Nanobody variants against pyrroline-5-carboxylate reductase

Target, pyrroline-5-carboxylate reductase from Rhodobacterales: MDIKSLLLVGCGKMGSALLDGWLDRGFPKDSIRIIEPFPSNWLKSQNISLNSPVDNFEPDYCVLAVKPQLIDEALGQICHLGYQKTIFVSIVAGTRFQKFETILGDHTPVVRAMPNTPAAIGKGISALVGNSNVRSEDLKKVELLLSAVGDTVRIDNEDLLDVVTGVSGSGPAYVFNLIETMIKAAVEEGLDGDVAEKLVISTVIGAGELARQSNDPPSQLRTNVTSPKGTTEAGLKYLMDKENGLEQLIARTIGAAVKRSRELGNG

Starting nanobody, numbered sequentially along the chain: EVQLVESGGGLVQPGRSLTLSCAASGSTLEGYITGWYRQAPGKQRELVAAILDDIIHYADSVKGRFTISRDNAKNSIYLQMNSLRPEDTALYYCARDNEDDWEYDYWGQGTQVTVSS

A model of the two together, with the target as the first chain:
């Protein structure tokens, strides 16, 4: 990795997942500095520069992983970096490019990214978009940084991050609800709870992995496992009902999450 | 459900002191980052002070004047505000960390502090 120095501001769940991923990839500890007022015991045990002065530190990349309500204070601590070589990567929900440009300078390259909670086990997905100051080669390096916790995907504009929030940000919760409701249904049909849990979780994981690996779209994968007049067809009759099925429910679910994300970002 | 109720706000003259209280119910404050935020008219909400166990953090604008403390037995946090200035006028909110970085914290309704002569 050609990145020689990194400042991490904020090291909660997502910040620590990124840090752990970088360390697992062999990123040198002496190339990283961390600002985190409330460090976990895990972080303290890593022997990485923690809360040291940054007045004379010019990192290649500064990753902002603070909660949204702390972004103004965090930027105040590091605003001097806006006139230097540093490229900023923000995973802070709701904070738009304009705020960074106002505080750090109009010329400052900023990438906004939206990871999700499976990042904690390296199975996340991060959507990212750069402002007009971000060069293509730097965007590739930011993708490499974020790939430490899963997959990456570029999006066309900042406004789409609210859509991403409703899809992949909240999406793990939708999947957990699917899992729990399938387990409940399996138990109601007579399965032992432990057996039902193992069957459902393994099925969801396996189907997700098949979808990821396949060249076929999910609709074809579904058709491939659906025999005429079989058990799968019988179940899909309800799940694919045009009026009360999954399509309408998911559209409302994601629509609500996207609307809420836009409200929080505009507040 | 976690509920936070602030109290102790009011109208005070510059140079005087106030103590704000925040009582929590539904869950403990112990083991979570908790703190005080404020929002002046027309401005963004900003951190004032936060505490986790023995670790305390203050905004630069209040260092030396404000003190945060916690009483685990009462499930409460406090903000002692000394040497108040007109620029400290704001609606003060108590907040407790949510465990998930992507979800908003629990927030109180706020208590108004007005500093004027």
């Amino acid at each position: 990795m050609d990145i020689k120095s990194l400042l991490l501001v904020g090291c909660g769940k997502m910040g620590s997942a990124l840090l752990d991923g970088w360390l697992d990839r062999g990123f040198p500890k002496d190339s990283i500095r961390i600002i985190e007022p409330f460090p976990s015991n895990w972080l303290k045990s890593q022997n990485i520069s923690l809360n040291s002065p940054v007045d004379n530190f010019e990192p290649d990349y500064c990753v902002l992983a603070v909660k949204p309500q702390l972004i103004d204070e965090a930027l105040g601590q590091i605003c001097h970096l806006g006139y230097q070589k540093t490229i900023f990567v923000s995973i802070v929900a709701g904070t738009r490019f304009q705020k960074f440009e106002t505080i750090l300078g109009d010329h400052t390259p900023v990438v906004r990214a939206m990871p999700n909670t499976p990042a904690a086990i390296g199975k996340g997905i991060s959507a990212l978009v750069g402002n007009s100051n971000v060069r293509s080669e730097d965007l590739k390096k930011v993708e490499l940084l974020l790939s430490a916790v899963g997959d990456t995907v570029r999006i066309d504009n900042e406004d789409l991050l609210d859509v991403v929030t409703g899809v992949s940000g909240s999406g793990p919760a939708y999947v957990f609800n699917l899992i729990e409701t399938m387990i409940k249904a399996a138990v109601e049909e007579g399965l032992d709870g432990d057996v039902a849990e193992k069957l459902v979780i393994s099925t969801v994981i396996g189907a997700g992995e098949l979808a990821r690996q396949s060249n076929d779209p999910p609709s074809q994968l579904r058709t491939n496992v659906t025999s005429p007049k079989g058990t799968t067809e019988a179940g899909l009759k309800y799940l694919m009902d045009k009026e009360n099925g999954l399509e309408q429910l998911i559209a409302r679910t994601i629509g609500a999450a996207v609307k809420r994300s836009r409200e929080l970002g505009n507040g | 459900e976690v509920q936070l109720v602030e109290s102790g706000g009011g109208l005070v003259q510059p140079g005087r002191s106030l103590t704000l209280s925040c009582a929590a119910s539904g869950s403990t404050l112990e083991g979570y980052i908790t703190g005080w935020y404020r929002q002046a008219p027309g401005k963004q909400r900003e951190l004032v002070a936060a505490i986790l166990d023995d670790i305390i953090h203050y905004a630069d604008s209040v260092k030396g004047r404000f003190t945060i403390s916690r009483d685990n037995a009462k499930n409460s946090i406090y903000l002692q505000m000394n040497s108040l200035r007109p620029e400290d006028t704001a609606l003060y909110y108590c907040a407790r960390d949510n465990e998930d970085d992507w979800e908003y914290d629990y927030w109180g309704q706020g208590t108004q502090v007005t500093v004027s002569s």

Nothing here is measured; every structure and outcome is a computed prediction.

1. Q: In the starting binder's CDR3, Asp101 hydrogen-bonds to the backbone of target Lys13 and Met14, while Asp105 salt-bridges target Lys67 and hydrogen-bonds to Gln69. Is Asp101 to Thr with Asp105 to Arg worth synthesizing for tighter binding? A: No, it is predicted to bind worse, and the start remains the current lead. No reliable binding mode emerges, perhaps because Arg105 brings positive charge toward target Lys67, though either mutation could be responsible.

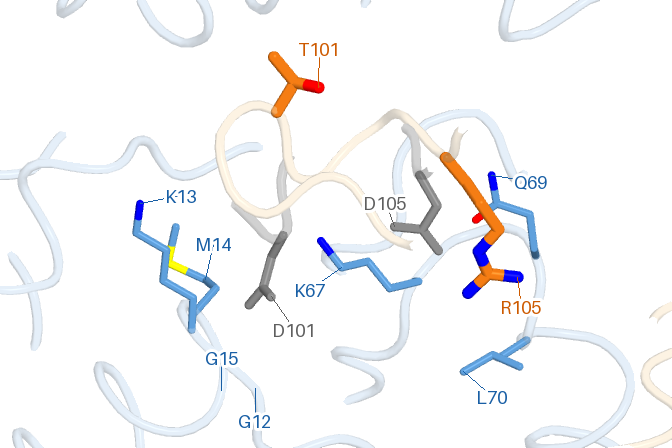
Asp101 to Thr and Asp105 to Arg, with old side chains gray, new ones orange, and target residues including Lys13, Met14 and Lys67 blue. Here and below, any dashes link polar atoms that lie close in one sampled model; some don't hold up in repeat predictions, and the text doesn't count them.

2. Q: Binder Ile33 rests against target Phe38. Could Ile33 to Trp, with the backbone-binding Asp101 changed to Leu, weaken the interaction? A: Yes, it is predicted to. The binder's placement becomes uncertain. Leucine's side chain cannot hydrogen-bond, and tryptophan may be too bulky here.

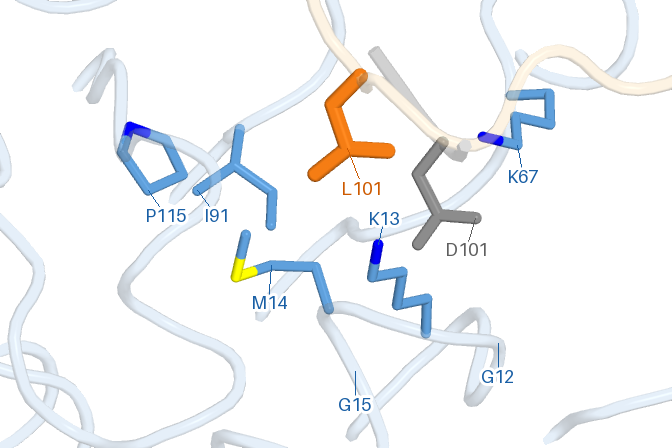
Asp101 to Leu beside target Gly12, Lys13, Met14 and Gly15.

3. Q: Binder Ala59 has no consistent target contact, while Trp102 lies against target Met14 and Pro115. Is binding preserved, improved or reduced following Ala59 to Ser and Trp102 to Tyr? A: Predicted binding is preserved, and the current lead stays. Ser59 finds no steady partner either. Tyr102 touches target Met114 and hydrogen-bonds to the Pro115 backbone, apparently an even trade.

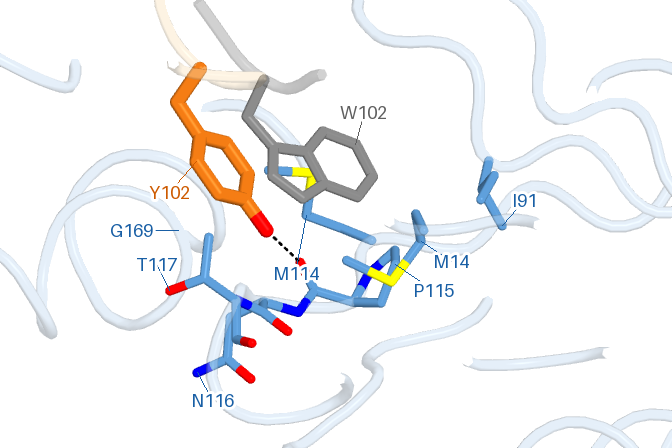
Trp102 to Tyr near target Met14, Met114 and Pro115.

4. Q: Binder Leu52 touches target Phe38, and Asp101 holds the target backbone at Lys13 and Met14. Is Leu52 to Phe with Asp101 to Glu worth making? A: No, modelled binding is worse, with no convincing fit. Glutamate keeps the charge, so aspartate's shorter reach may matter, although Phe52 could also be at fault.

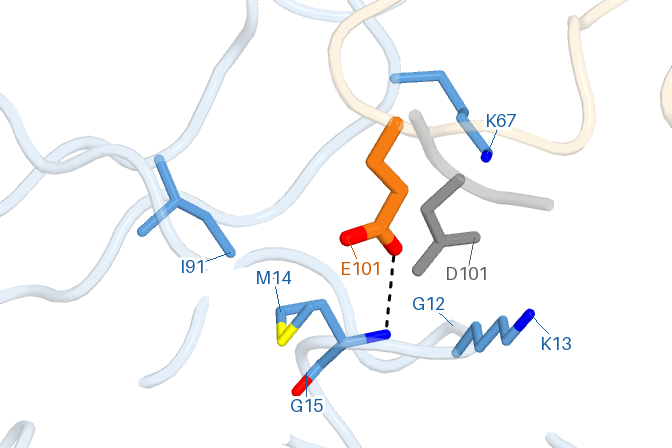
Asp101 to Glu beside target Lys13, Met14 and Gly15.

5. Q: Binder Asp100 only grazes target Lys13, Lys67 and Thr117, while Trp102 contacts target Met14 and Pro115. Could Asp100 to Trp with Trp102 to Gly weaken the interaction? A: Unlikely; it is predicted to strengthen it, and this design becomes the current lead. Trp100 settles against target Thr117 and Ala120, and Gly102 brushes target Pro68. Binder Tyr37 gains a hydrogen bond to target Gln69, Glu99 exchanges its backbone bond to target Lys13 for packing and a salt bridge, and His57 loses target Glu73. Moving the large ring may let CDR3 sit better, but the mutations' contributions cannot be separated.

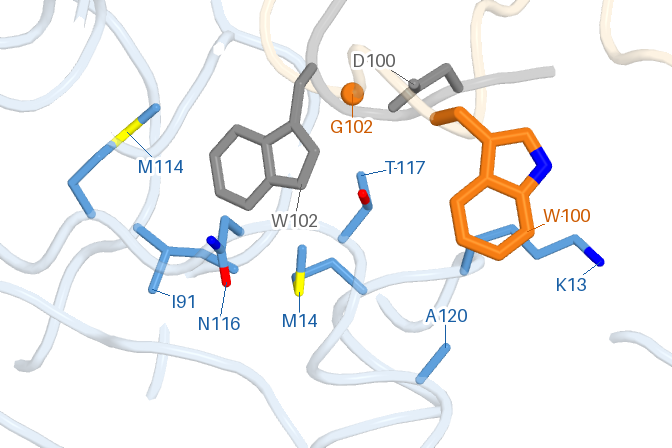
Asp100 to Trp and Trp102 to Gly near target Met14, Thr117 and Ala120.

6. Q: Binder Ala50 and Leu52 touch target Phe38, Glu99 salt-bridges target Lys13, and Glu103 skims target Pro68 and Met114. Is binding preserved, improved or reduced following Ala50 to Val, Leu52 to Lys, Glu99 to Gln and Glu103 to Ala? A: Improved, by prediction, so all four enter the current lead. Val50 and Lys52 still touch target Phe38. Gln99 hydrogen-bonds to target Lys13, including backbone to backbone, while binder Asn98 and the Ala103 backbone bond to target Lys67. These bonds may outweigh the lost salt bridge.

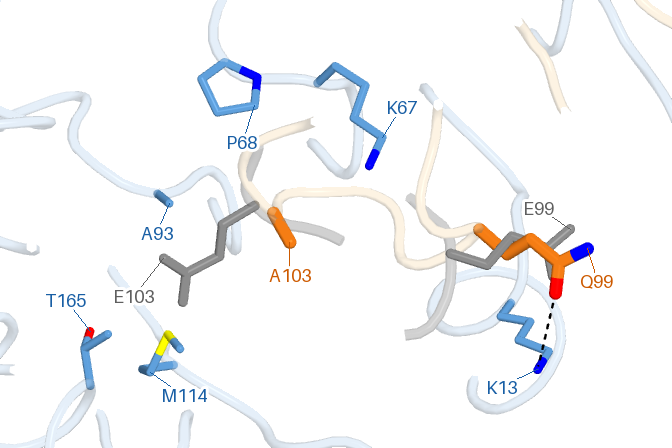
Glu99 to Gln and Glu103 to Ala near target Lys13, Lys67 and Pro68.

7. Q: Binder Val50 contacts target Phe38, and Ala103 bonds to target Lys67. Is reverting both, Val50 to Ala and Ala103 to Glu, worthwhile for tighter binding? A: Yes, predicted binding improves, making this the current lead. Both contacts persist, and binder Tyr104 loses a hydrogen bond to the target Gly94 backbone, so contacts do not explain the gain. The advance over design 5 now rests on Lys52, Gln99 or both.

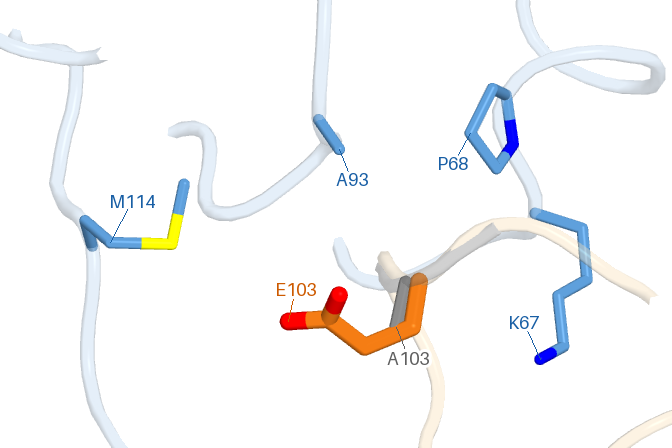
Ala103 to Glu near target Lys67, Pro68 and Met114.

8. Q: Binder His57 lies against target Pro37 and Phe38 and hydrogen-bonds to the Pro37 backbone, while Gln99 holds target Lys13. Could His57 to Phe with Gln99 to His weaken the interaction? A: Yes, the predicted loss is large, and no dependable complex forms. Phenylalanine lacks histidine's hydrogen-bonding nitrogens, and a ring at 99 may fit less well than flexible glutamine.

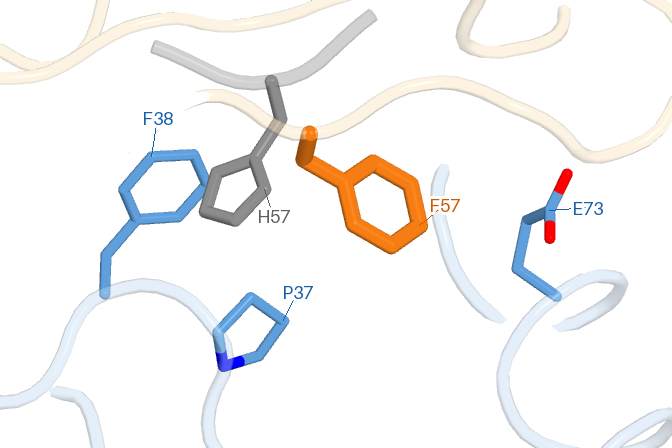
His57 to Phe beside target Pro37, Phe38 and Glu73.

9. Q: Binder His57 bonds to target Pro37, and Asp97 now only brushes target Lys67. Gly102 pairs its backbone with target Val66 and Ala93, and Tyr104 nestles among target Pro68, Ala93 and Leu264. Is binding preserved, improved or reduced following His57 to Ala, Asp97 to Leu, Gly102 to Ala and Tyr104 to Arg? A: Greatly reduced in the prediction, with no clear placement. Even a methyl at 102 may crowd the backbone pairing, and arginine may suit the nonpolar patch poorly, though neither is tested alone.

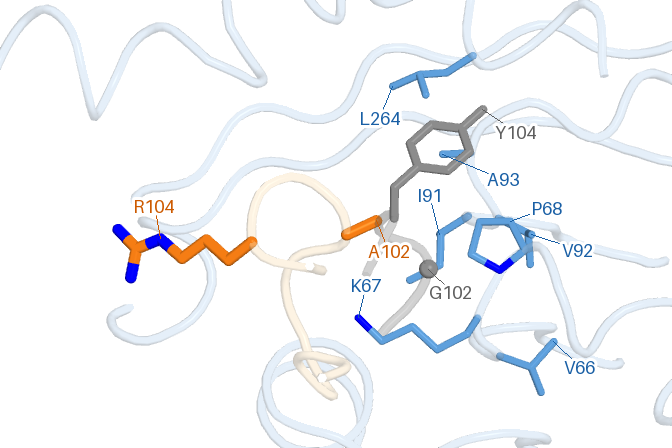
Gly102 to Ala and Tyr104 to Arg, overlaid on the current lead's pose, near target Val66, Ala93 and Leu264.

10. Q: Binder Ala50 touches target Phe38, and Trp100 now covers target Lys13, Met14 and Thr117. Is Ala50 to Phe with Trp100 to Gln worth synthesizing? A: No, it is expected to bind far worse. Phe50 adds target Leu70, and binder Asp97 and Asp101 gain contacts, but Gln100 keeps only its backbone bond to target Lys67. Binder His57 loses target Pro37, and Gln99 loses its backbone pairing with target Lys13. Lost tryptophan packing, or bulk at 50 shifting the binder, could explain this.

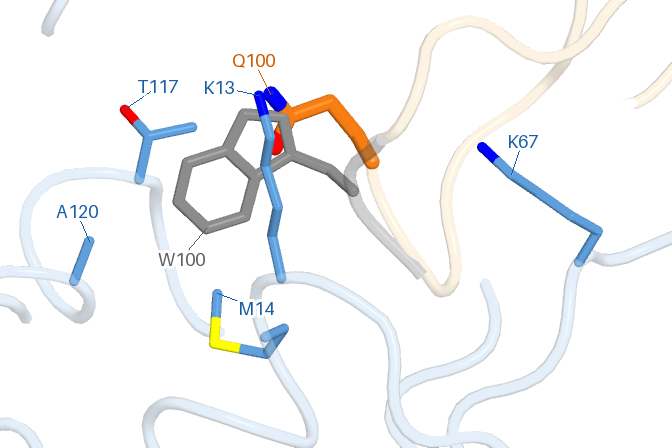
Trp100 to Gln near target Lys13, Met14, Lys67 and Thr117.

11. Q: Binder Ala50 and His57 meet target Phe38, Trp100 covers target Met14, and Tyr104 reaches target Leu264. Could Ala50 to Ile, His57 to Leu, Trp100 to His and Tyr104 to Met weaken the interaction? A: Yes, predicted binding drops sharply. No trustworthy arrangement remains, plausibly because several packing surfaces change shape together.

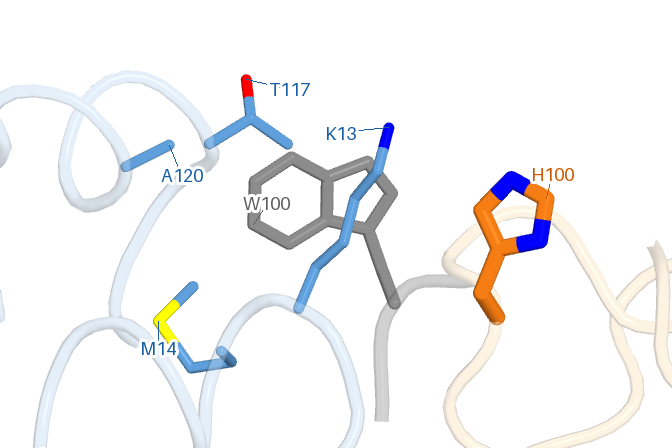
Trp100 to His, overlaid on the current lead's pose, near target Lys13, Met14 and Thr117.

12. Q: Binder Ile55 touches target Phe38, Gly102 and Tyr104 meet target Ala93, and Asp105 salt-bridges target Lys67. Is binding preserved, improved or reduced following Ile55 to Phe, Gly102 to Asp, Tyr104 to Val and Asp105 to Asn? A: Computed binding is much reduced, and the complex is unresolved. Crowding at 102, less packing at 104 and lost charge at 105 may all contribute.

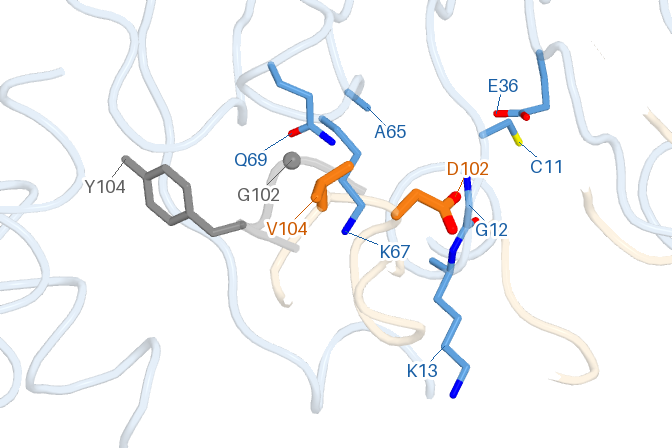
Gly102 to Asp and Tyr104 to Val, overlaid on the current lead's pose, with target Gly12, Ala65 and Lys67.

13. Q: Binder Ile55 leans on target Phe38, and Gln99 hydrogen-bonds to target Lys13. Is Ile55 to Leu with Gln99 to Arg worth making? A: No, it is predicted to bind far worse, without a credible fit. Repulsion between arginine and target Lys13 is plausible, but leucine's different branching cannot be excluded.

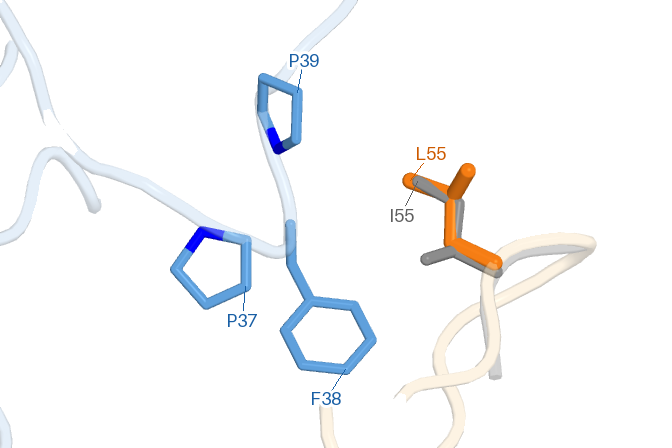
Ile55 to Leu beside target Pro37, Phe38 and Pro39.

14. Q: Binder His57 bonds to target Pro37, Gln99 to target Lys13, Gly102 to target Val66 and Ala93, and Glu103 to target Lys67. Could His57 to Lys, Gln99 to Asp, Gly102 to Pro and Glu103 to Trp weaken the interaction? A: Yes, severely, according to the prediction. Lys57 salt-bridges target Glu73, and Pro102 and Trp103 reach target Met14, but Asp99 scarcely meets target Lys13. The bonds to target Pro37, Val66 and Ala93 disappear. Proline has no backbone NH to donate, and the new contacts apparently cannot offset the losses.

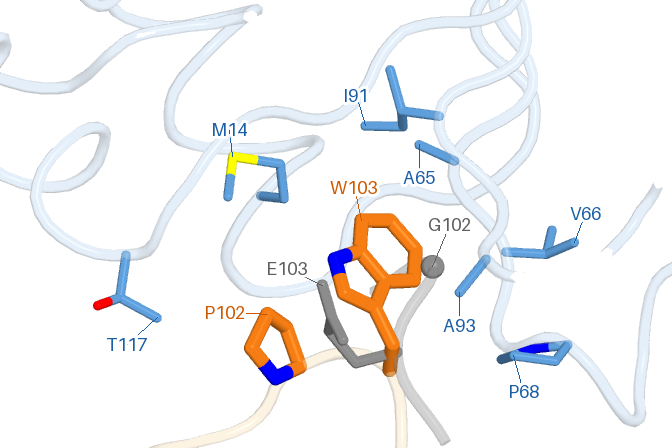
Gly102 to Pro and Glu103 to Trp near target Met14, Val66, Ile91 and Ala93.

Design 7 is the best overall and is predicted to bind far better than the start. It carries Leu52 to Lys, Glu99 to Gln, Asp100 to Trp and Trp102 to Gly.

Its sequence: EVQLVESGGGLVQPGRSLTLSCAASGSTLEGYITGWYRQAPGKQRELVAAIKDDIIHYADSVKGRFTISRDNAKNSIYLQMNSLRPEDTALYYCARDNQWDGEYDYWGQGTQVTVSS

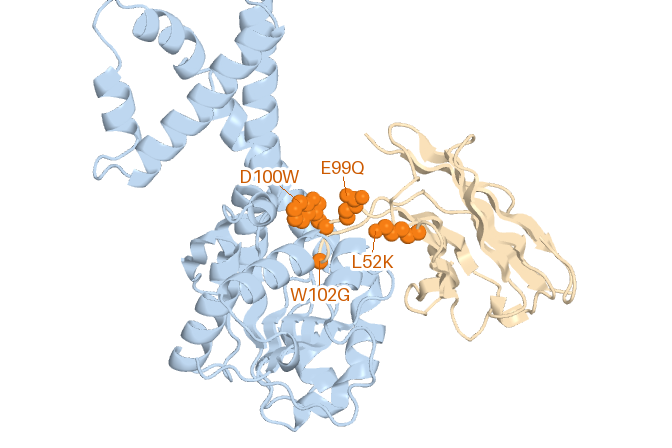
The final complex, with the target pale blue, the binder pale orange and side chains that differ from the start as orange spheres.

The predictions favor a CDR3 that lies close along the target's backbone. In the binder, that means neutral, polar Gln99 at target Lys13, large aromatic Trp100 over target Met14 and Thr117, and short acidic Asp101 at the backbone of target Gly12, Met14 and Gly15. Gly102 pairs with target Val66 and Ala93, aromatic Tyr104 covers target Pro68 and Leu264, and acidic Asp105 meets target Lys67. Binder Tyr37 and Trp107 contact target Gln69, while binder Ile33, small Ala50, Lys52, Ile55 and hydrogen-bonding His57 surround target Phe38.

The predictions disfavor designs that replace binder Asp101, His57, Tyr104 or Asp105, shrink Trp100, put arginine at 99, or add a side chain at 102 once Trp100 is present. Each caution comes from combined mutations, so the cost of any single one remains an inference.